# A nanobody against Nitrosomonas sulfide:quinone oxidoreductase

The starting design was a 126-residue nanobody, modelled with its CDR3 loop lying across a strand and a neighbouring helix of the target, sulfide:quinone oxidoreductase from Nitrosomonas. The target sequence may represent a single domain of the enzyme.

Target: MSIVTTKLDEKLFITGQISVDDLAEIATAGYQSIICNRPDHEEGETQPTSLELEKAARILGINFIYLPIEVGPVSTRKIESFNKLLTELPGPILAFCNTGNRARALYELN

Starting nanobody: QVQLQESGGGLVMTGGSLRLSCAVSGRTSSVKSMAWFRQAPGKEREFVSGMFRRDGSTYSADSVKDRFTISRDKTKNTVYLQMNSLKPEDTAVYYCAANDFSSRALLGNSILYDYWGQGTQVTVSS

Predicted complex (target, then binder):
């Protein structure tokens, strides 16, 4: 199953919620890092936990970062954390939340 | 919003042991990872040991991994650093730090920590 990504920058791409099954495609596409912006337990049983995704990503050699962003106003501190991560992580970077919109907002508020 | 307070520092002889504590207060649920850093006079601050809230996993710098252990007591909101087989080169101010994300690749990067304690002095004498 193919995921739909949007390029925001030379290094940064966004998407909606991913699953463990998506990680092989993500690895094949050459992503070096994933940023999970979706808080665990935001949706019931259908949402994979960040830890499940991280364990699977590590097997495939992908760096995984859990930086949860709640729905609603985004704090300055979260924006700062996101910017520092974009600088420090090897790209290409895939950031996700439920729809990708929170990750997009973090980037655009820079 | 998160306050960190170290304690347990002091003077100890070479080969001795010491346990540092970091009391965590405020909005503790926002903390995703915790770490200990240290800074000796004239040196840059360096990573010592860290842990993740999600699964309790821990990682330590190679120079201390066989002597220092980080741990947590959830009931007291306290993180510890057990330091064994202390050497004069362990002499430093030890800082507790916390941030709002988890990353194994970046655990030792001090610039990424938003909350810091005041530090506690550890002095190891010959």
């Amino acid at each position: 199953m193919s995921i739909v990504t949007t390029k925001l920058d030379e290094k940064l791409f966004i998407t909606g919620q991913i699953s463990v099954d998506d990680l092989a495609e993500i690895a094949t596409a050459g992503y070096q890092s994933i940023i999970c912006n979706r808080p665990d337990h935001e949706e019931g049983e259908t949402q994979p936990t960040s830890l499940e995704l991280e364990k699977a990503a590590r097997i495939l050699g992908i760096n995984f970062i859990y930086l949860p962003i709640e729905v609603g106003p985004v704090s300055t501190r979260k924006i700062e954390s996101f910017n520092k991560l974009l600088t420090e992580l090897p790209g290409p970077i895939l950031a996700f939340c439920n729809t990708g919109n929170r990750a997009r907002a973090l980037y655009e508020l820079n | 919003q998160v306050q960190l307070q170290e304690s347990g520092g002091g003077l100890v002889m070479t080969g001795g042991s010491l346990r540092l504590s970091c009391a965590v207060s405020g909005r503790t649920s926002s903390v995703k990872s915790m770490a200990w850093f240290r800074q000796a006079p004239g040196k840059e601050r360096e990573f010592v040991s860290g842990m993740f809230r999600r699964d309790g996993s821990t990682y330590s710098a190679d120079s201390v991994k066989d002597r220092f252990t980080i741990s947590r007591d959830k009931t007291k909101n306290t993180v510890y650093l057990q330091m064994n087989s202390l050497k004069p080169e362990d002499t430093a101010v030890y800082y507790c730090a916390a941030n709002d994300f988890s990353s194994r690749a970046l655990l030792g990067n001090s610039i990424l920590y938003d909350y810091w304690g005041q530090g506690t002095q550890v002095t190891v004498s010959s």

Residues are numbered sequentially along each chain, without an antibody numbering scheme. The binder's CDR3 met the target strand from Asn63 to Tyr66 and the helical face from Arg77 to Glu88. Its CDR2 reached another target helix at Ser50, Leu51 and Glu54, while Lys32 of CDR1 rested on the target's Pro68.

All structures and effects described here are model predictions, untested by experiment. Each mutant was made from the best design so far and compared with it.

## S103Y

The binder's Ser103, in CDR3, lay against Ile65 of the target strand. With S103Y, engagement was predicted to be severely impaired. No reliable pose emerged, perhaps because an aromatic ring needed more room than the strand allowed. The mutation was dropped.

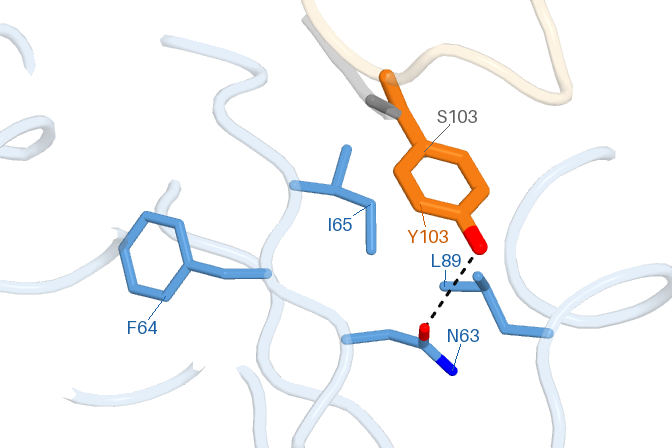
S103Y near target Asn63, Phe64, Ile65 and Leu89, with the old side chain gray, the new one orange and target residues blue. Each close-up shows one of several predicted models, with close polar atoms joined by dashes; a bond that most other predictions lack is treated as absent in the text.

## R54Q and D100V

The binder's Arg54 hydrogen-bonded to target Ser50, lay against Leu51 and Tyr66, and formed a salt bridge with Glu54. Its Asp100 paired with target Arg77 and Lys78 and hydrogen-bonded to Ser81. Together, R54Q and D100V probably left the binder holding far less tightly, by the model's estimate. The mutant could not be placed with confidence and was discarded. Both mutations removed a charge complementary to the target, so either could have been responsible.

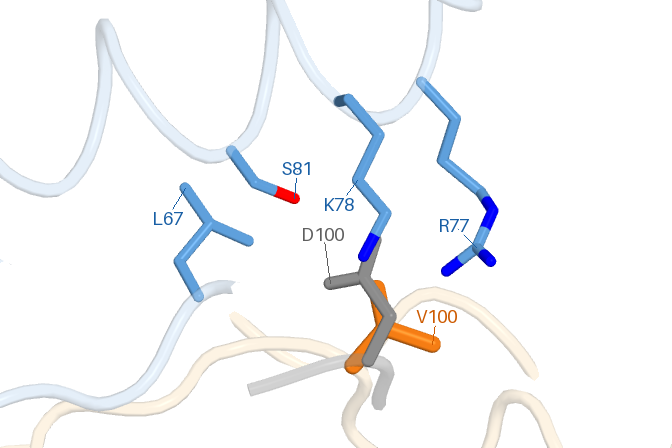
D100V laid onto the earlier design's pose, with target Leu67, Arg77, Lys78 and Ser81.

## S103Y and N109D

Here S103Y, beside target Ile65, was combined with N109D, at a CDR3 asparagine that hydrogen-bonded to target Glu88. Predicted binding moved sharply downward. The pose was again uncertain, and the starting design stood. An aspartate might repel Glu88, but S103Y alone had done comparable harm, so the effect of N109D remained unknown.

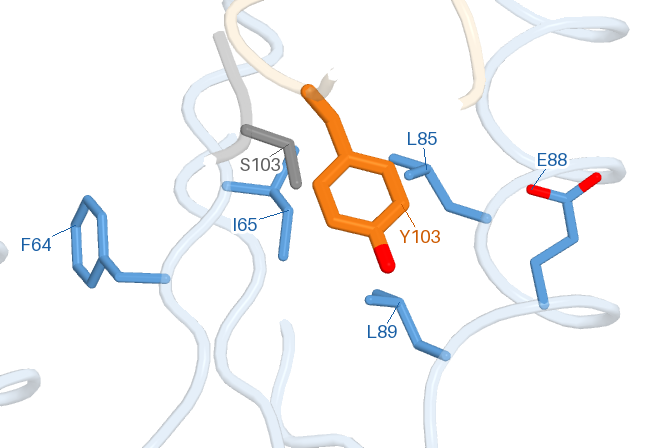
S103Y with target Phe64, Ile65, Leu85, Glu88 and Leu89.

## G108A and I111R

In CDR3, Gly108 had no steady contact with the target, and Ile111 made a backbone hydrogen bond with target Lys84. Modelling G108A with I111R suggested better binding. Arg111 formed a salt bridge with target Glu88, while Ala108 still made no lasting contact. The new charge pair was a plausible cause, although alanine might also have stiffened the loop. Both mutations were carried forward.

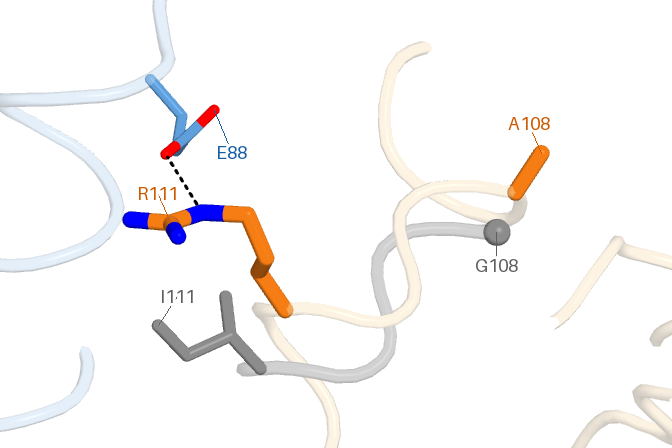
I111R and G108A with target Glu88.

## L112M

The binder's Leu112 rested against Lys84 and Glu88 on the target helix. Owing to L112M, the complex was predicted to strengthen. Methionine kept those contacts and also reached target Leu85, although the binder's Asn109 lost its hydrogen bond to Glu88. The longer, unbranched side chain probably fitted the helix's nonpolar surface more closely. This mutant became the best design so far.

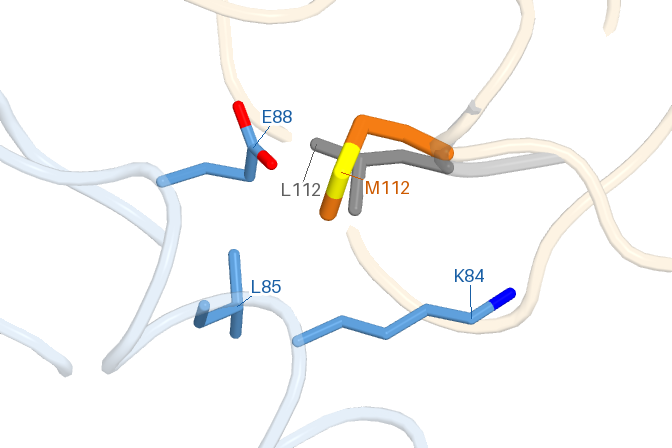
L112M with target Lys84, Leu85 and Glu88.

## D100T

The binder's Asp100 now made a backbone hydrogen bond with target Lys78 and a hydrogen bond to Ser81. The D100T mutant was predicted to be much less able to bind. Threonine retained the bond to Ser81 but lost that to Lys78. A neutral, branched side chain probably suited this positively charged site poorly, and aspartate was kept.

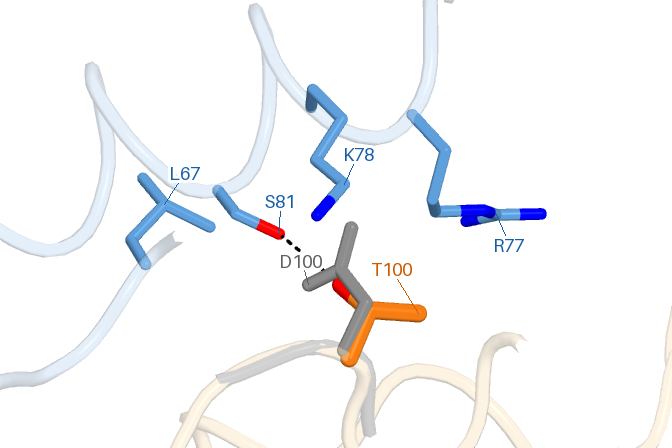
D100T with target Leu67, Arg77, Lys78 and Ser81.

## R111Y

The binder's Arg111 was salt-bridged to target Glu88. If the binder took on R111Y, its engagement was expected to be greatly impaired. No dependable pose was found, and arginine stayed. Lost charge was unlikely to be the whole reason, since isoleucine had supported a pose earlier; the rigid ring may also have fitted badly.

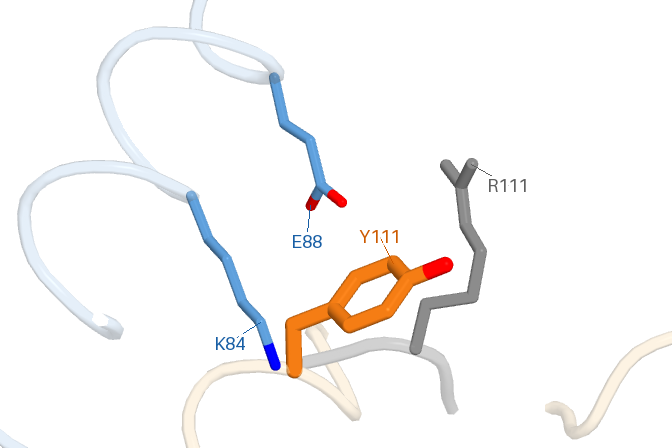
R111Y with target Lys84 and Glu88.

## R54K and S103T

R54K altered the binder arginine spanning target Ser50, Leu51, Glu54 and Tyr66, and S103T altered the serine beside target Ile65. The pair probably loosened binding greatly, according to the model. Conservative as both mutations were, the pose became uncertain, and neither was kept. Lysine has less hydrogen-bonding capacity than arginine and threonine adds a branch, but their effects could not be separated.

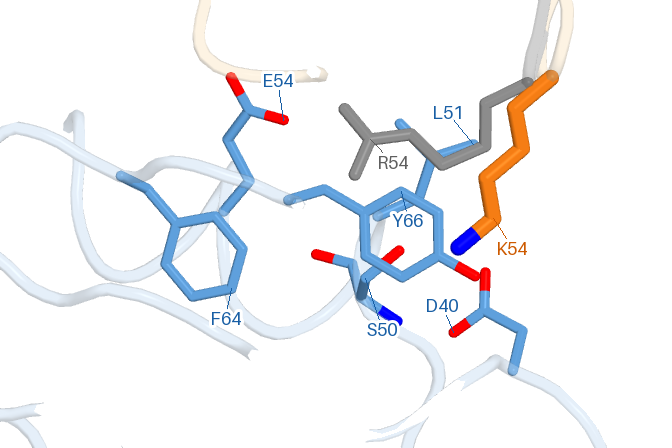
R54K laid onto the earlier design's pose, with target Asp40, Ser50, Leu51, Glu54, Phe64 and Tyr66.

## D100F and Y115R

The binder's Asp100 bonded to target Lys78 and Ser81, while its Tyr115 lay against Arg77 and hydrogen-bonded to it. With D100F and Y115R, the computed direction of binding was steeply downward. Phe100 touched target Arg77 but lost the aspartate's bonds, and Arg115 brought a like charge close to that same residue. The binder's Arg104 also settled against target Arg58. Lost bonds and repulsion probably both mattered, and the pair was rejected.

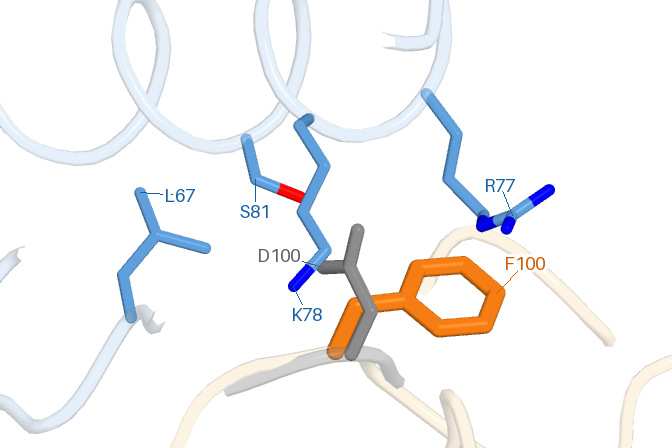
D100F with target Leu67, Arg77, Lys78 and Ser81.

## R54K and F101Y

R54K, at the binder's salt bridge to target Glu54, was joined by F101Y, whose original ring sat among target Ile65, Leu67 and Leu85. The calculation suggested far poorer binding. Lys54 kept only the hydrogen bond to target Ser50, whereas Tyr101 preserved the ring's contacts. This pointed toward the lysine, though a hydroxyl in a nonpolar site could also have been costly. Neither mutation was retained.

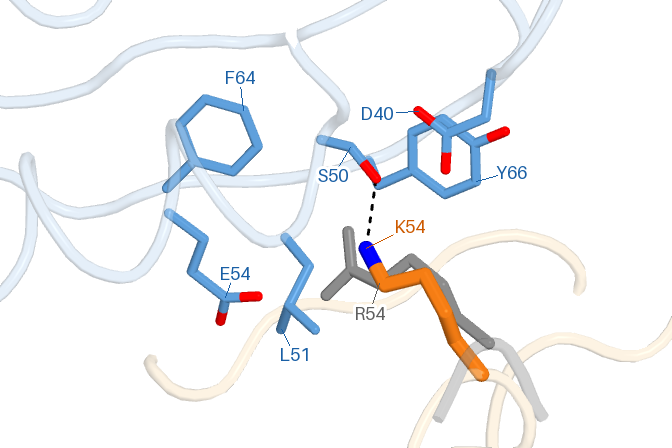
R54K with target Asp40, Ser50, Leu51, Glu54, Phe64 and Tyr66.

## S102P

The binder's Ser102 was hydrogen-bonded, backbone to backbone, with Tyr66 of the target strand. S102P was predicted to weaken the complex greatly. No convincing pose remained, and serine stayed. Proline has no amide hydrogen and restricts the main chain, either of which could have spoiled the pairing.

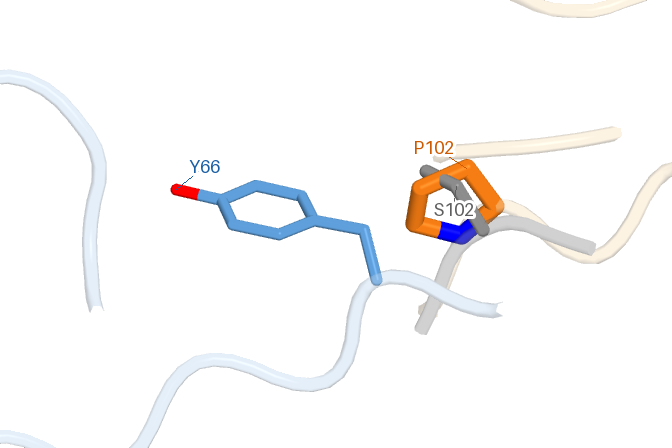
S102P with target Tyr66.

## D114L

The binder's Asp114, late in CDR3, lay against target Arg77 and formed salt bridges with it and Lys84. The D114L mutant was predicted to be about as able to bind as before. Leucine lay against target Arg77, Glu80 and Lys84; the binder's Phe101 gained contact with Ser81, and its Tyr115 lost the hydrogen bond to Arg77. Nonpolar contact apparently offset the lost charge pairs. With no clear gain, aspartate was kept.

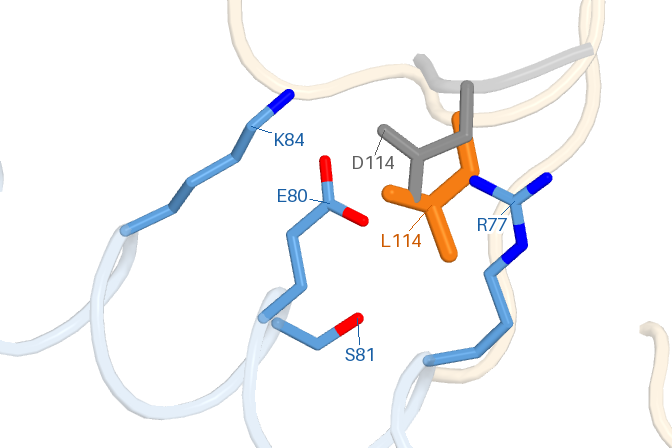
D114L with target Arg77, Glu80, Ser81 and Lys84.

## R104K

The binder's Arg104, in CDR3, only grazed target Glu54 and Arg58. With R104K, engagement was expected to be severely impaired. The model settled on no reliable pose, and the mutation was dropped. The arginine's sparse contacts did not explain so large an effect.

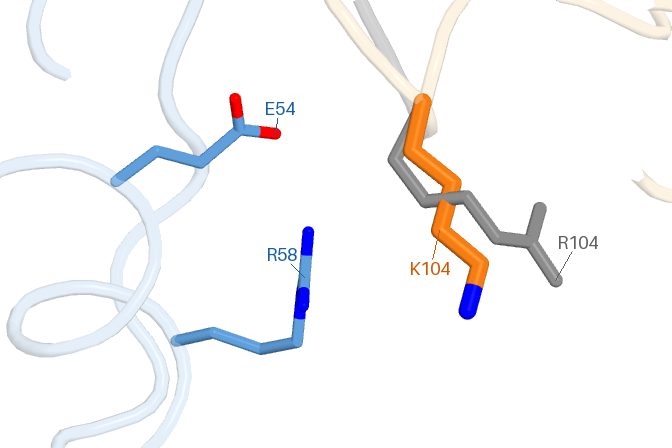
R104K laid onto the earlier design's pose, with target Glu54 and Arg58.

## R54Q and D55Y

In CDR2, Arg54 bonded to target Ser50 and Glu54, and both it and Asp55 touched target Leu51. R54Q with D55Y probably left modelled binding less tight. Gln54 merely brushed target Asp40, His41 and Tyr66, while Tyr55 stayed on Leu51 and hydrogen-bonded to Asp40. The binder's Asp114 also lost its packing against target Arg77. The tyrosine's new bond apparently could not replace the arginine's network, and the pair was set aside.

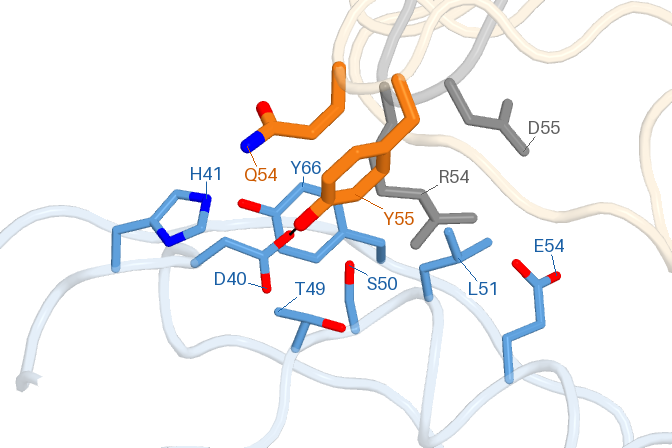
R54Q and D55Y with target Asp40, His41, Thr49, Ser50, Leu51, Glu54 and Tyr66.

## D100Y

D100Y replaced the binder aspartate that bonded to target Lys78 and Ser81. Predicted binding went sharply downward. The mutant had no trustworthy pose and was discarded. As with threonine, the negative charge was gone, and the ring may also have crowded the helix.

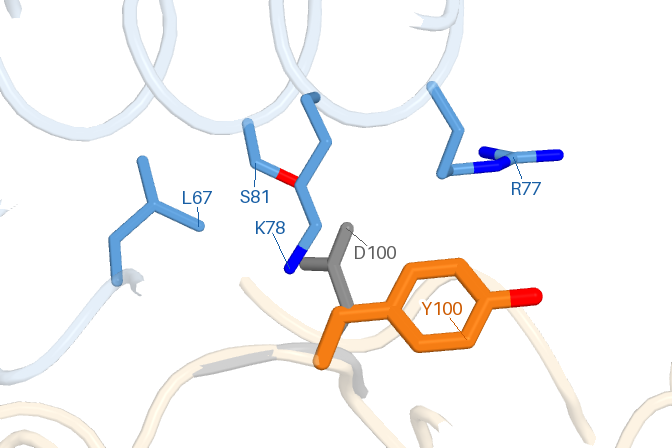
D100Y laid onto the earlier design's pose, with target Leu67, Arg77, Lys78 and Ser81.

## N109T and R111K

The binder's Asn109 now made only glancing contact with target Glu88, to which its Arg111 was salt-bridged. Modelling N109T with R111K suggested essentially unchanged binding. Thr109 had no steady contact, while Lys111 lay against Glu88, kept the salt bridge and made a backbone hydrogen bond with target Lys84. Either positive side chain seemed to serve here. The best design so far was unchanged.

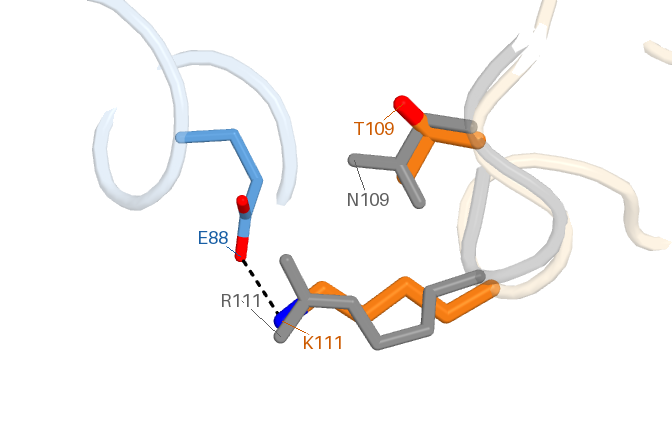
R111K and N109T with target Glu88.

## S102N

S102N changed the binder serine whose backbone paired with target Tyr66. The complex was predicted to weaken greatly as a result. Asn102 had no lasting target contact, and the binder's Asp114 no longer packed against Arg77. New contacts from binder Asp100 to target Arg77, and from Phe101 to Ser81, did not compensate. The larger side chain probably displaced the backbone from the strand, and serine was retained.

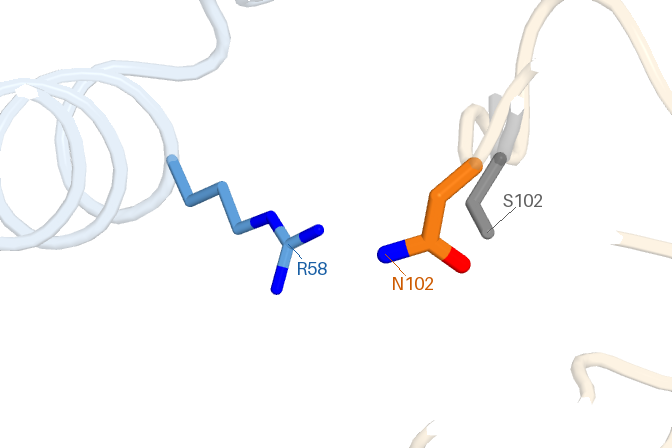
S102N with target Arg58, the old binder laid onto the new pose.

## Y115Q

The binder's Tyr115 rested on target Arg77 and hydrogen-bonded to it. The Y115Q mutant was predicted to be better able to bind. Glutamine scarcely met Arg77, which instead gained a hydrogen bond from the binder's Ser30, in CDR1, and packing and a salt bridge from Asp100. The binder's Asp114 lost its packing on Arg77 and its salt bridge to Lys84. Removing the ring may have freed Arg77 for better partners, and the mutation was carried forward.

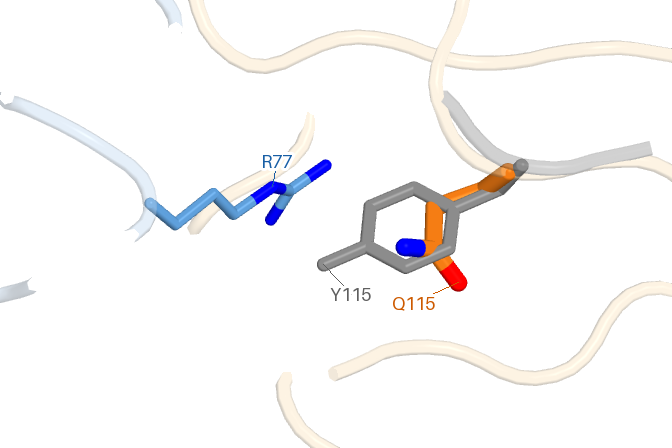
Y115Q with target Arg77.

## R54L and D100E

The binder's Arg54 still bonded to target Ser50 and Glu54, and its Asp100 engaged Arg77, Lys78 and Ser81. With R54L and D100E, engagement was expected to be heavily impaired. The pose shifted: Leu54 lay against target Leu51, Glu54 and Lys55, and Glu100 hardly reached Arg77. The binder's Asp55, Ser102 and Ser103 found new polar partners, but its CDR1 contacts with target Arg77 and Pro68 were lost. Either mutation might have dislodged the binder, and neither was kept.

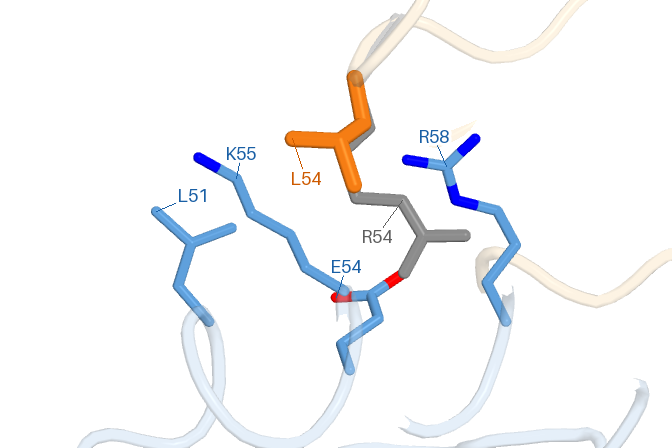
R54L with target Leu51, Glu54, Lys55 and Arg58, the old binder laid onto the new pose.

## The final design

The best design overall carried G108A, I111R, L112M and Y115Q, all in CDR3. It was predicted to bind far better than the starting design, with a confidently modelled interface.

Final nanobody: QVQLQESGGGLVMTGGSLRLSCAVSGRTSSVKSMAWFRQAPGKEREFVSGMFRRDGSTYSADSVKDRFTISRDKTKNTVYLQMNSLKPEDTAVYYCAANDFSSRALLANSRMYDQWGQGTQVTVSS

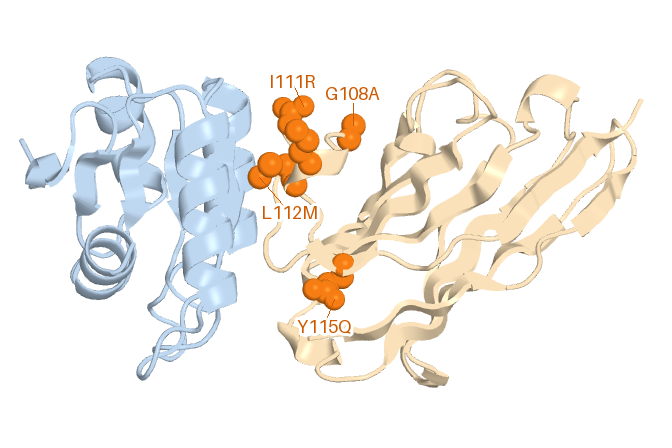
The final complex, with the target pale blue, the binder pale orange and side chains that differ from the start as orange spheres.

## What the target wants from a binder

The predictions favored an interface anchored by the binder's Arg54 and its CDR3 stretch from Asp100 to Ser103. Arginine at 54 spanned target Ser50, Leu51, Glu54 and Tyr66; every replacement fared worse, although none was tried alone. Aspartate at 100 suited target Arg77, Lys78 and Ser81. Phe101 covered the nonpolar patch of target Ile65, Leu67 and Leu85, and small serines at 102 and 103 appeared to let the loop lie close to the strand.

Along the target helix, the model favored arginine or lysine at binder position 111, opposite Glu88, and methionine at 112, reaching Leu85. Position 114 accepted aspartate or leucine, and glutamine at 115 outperformed tyrosine, possibly by leaving target Arg77 accessible.

The predictions argued against neutral side chains at binder position 100, proline or asparagine at 102, tyrosine at 103 or 111, and lysine at 104. Less certainly, they also disfavored adding positive charge beside the target's Arg77.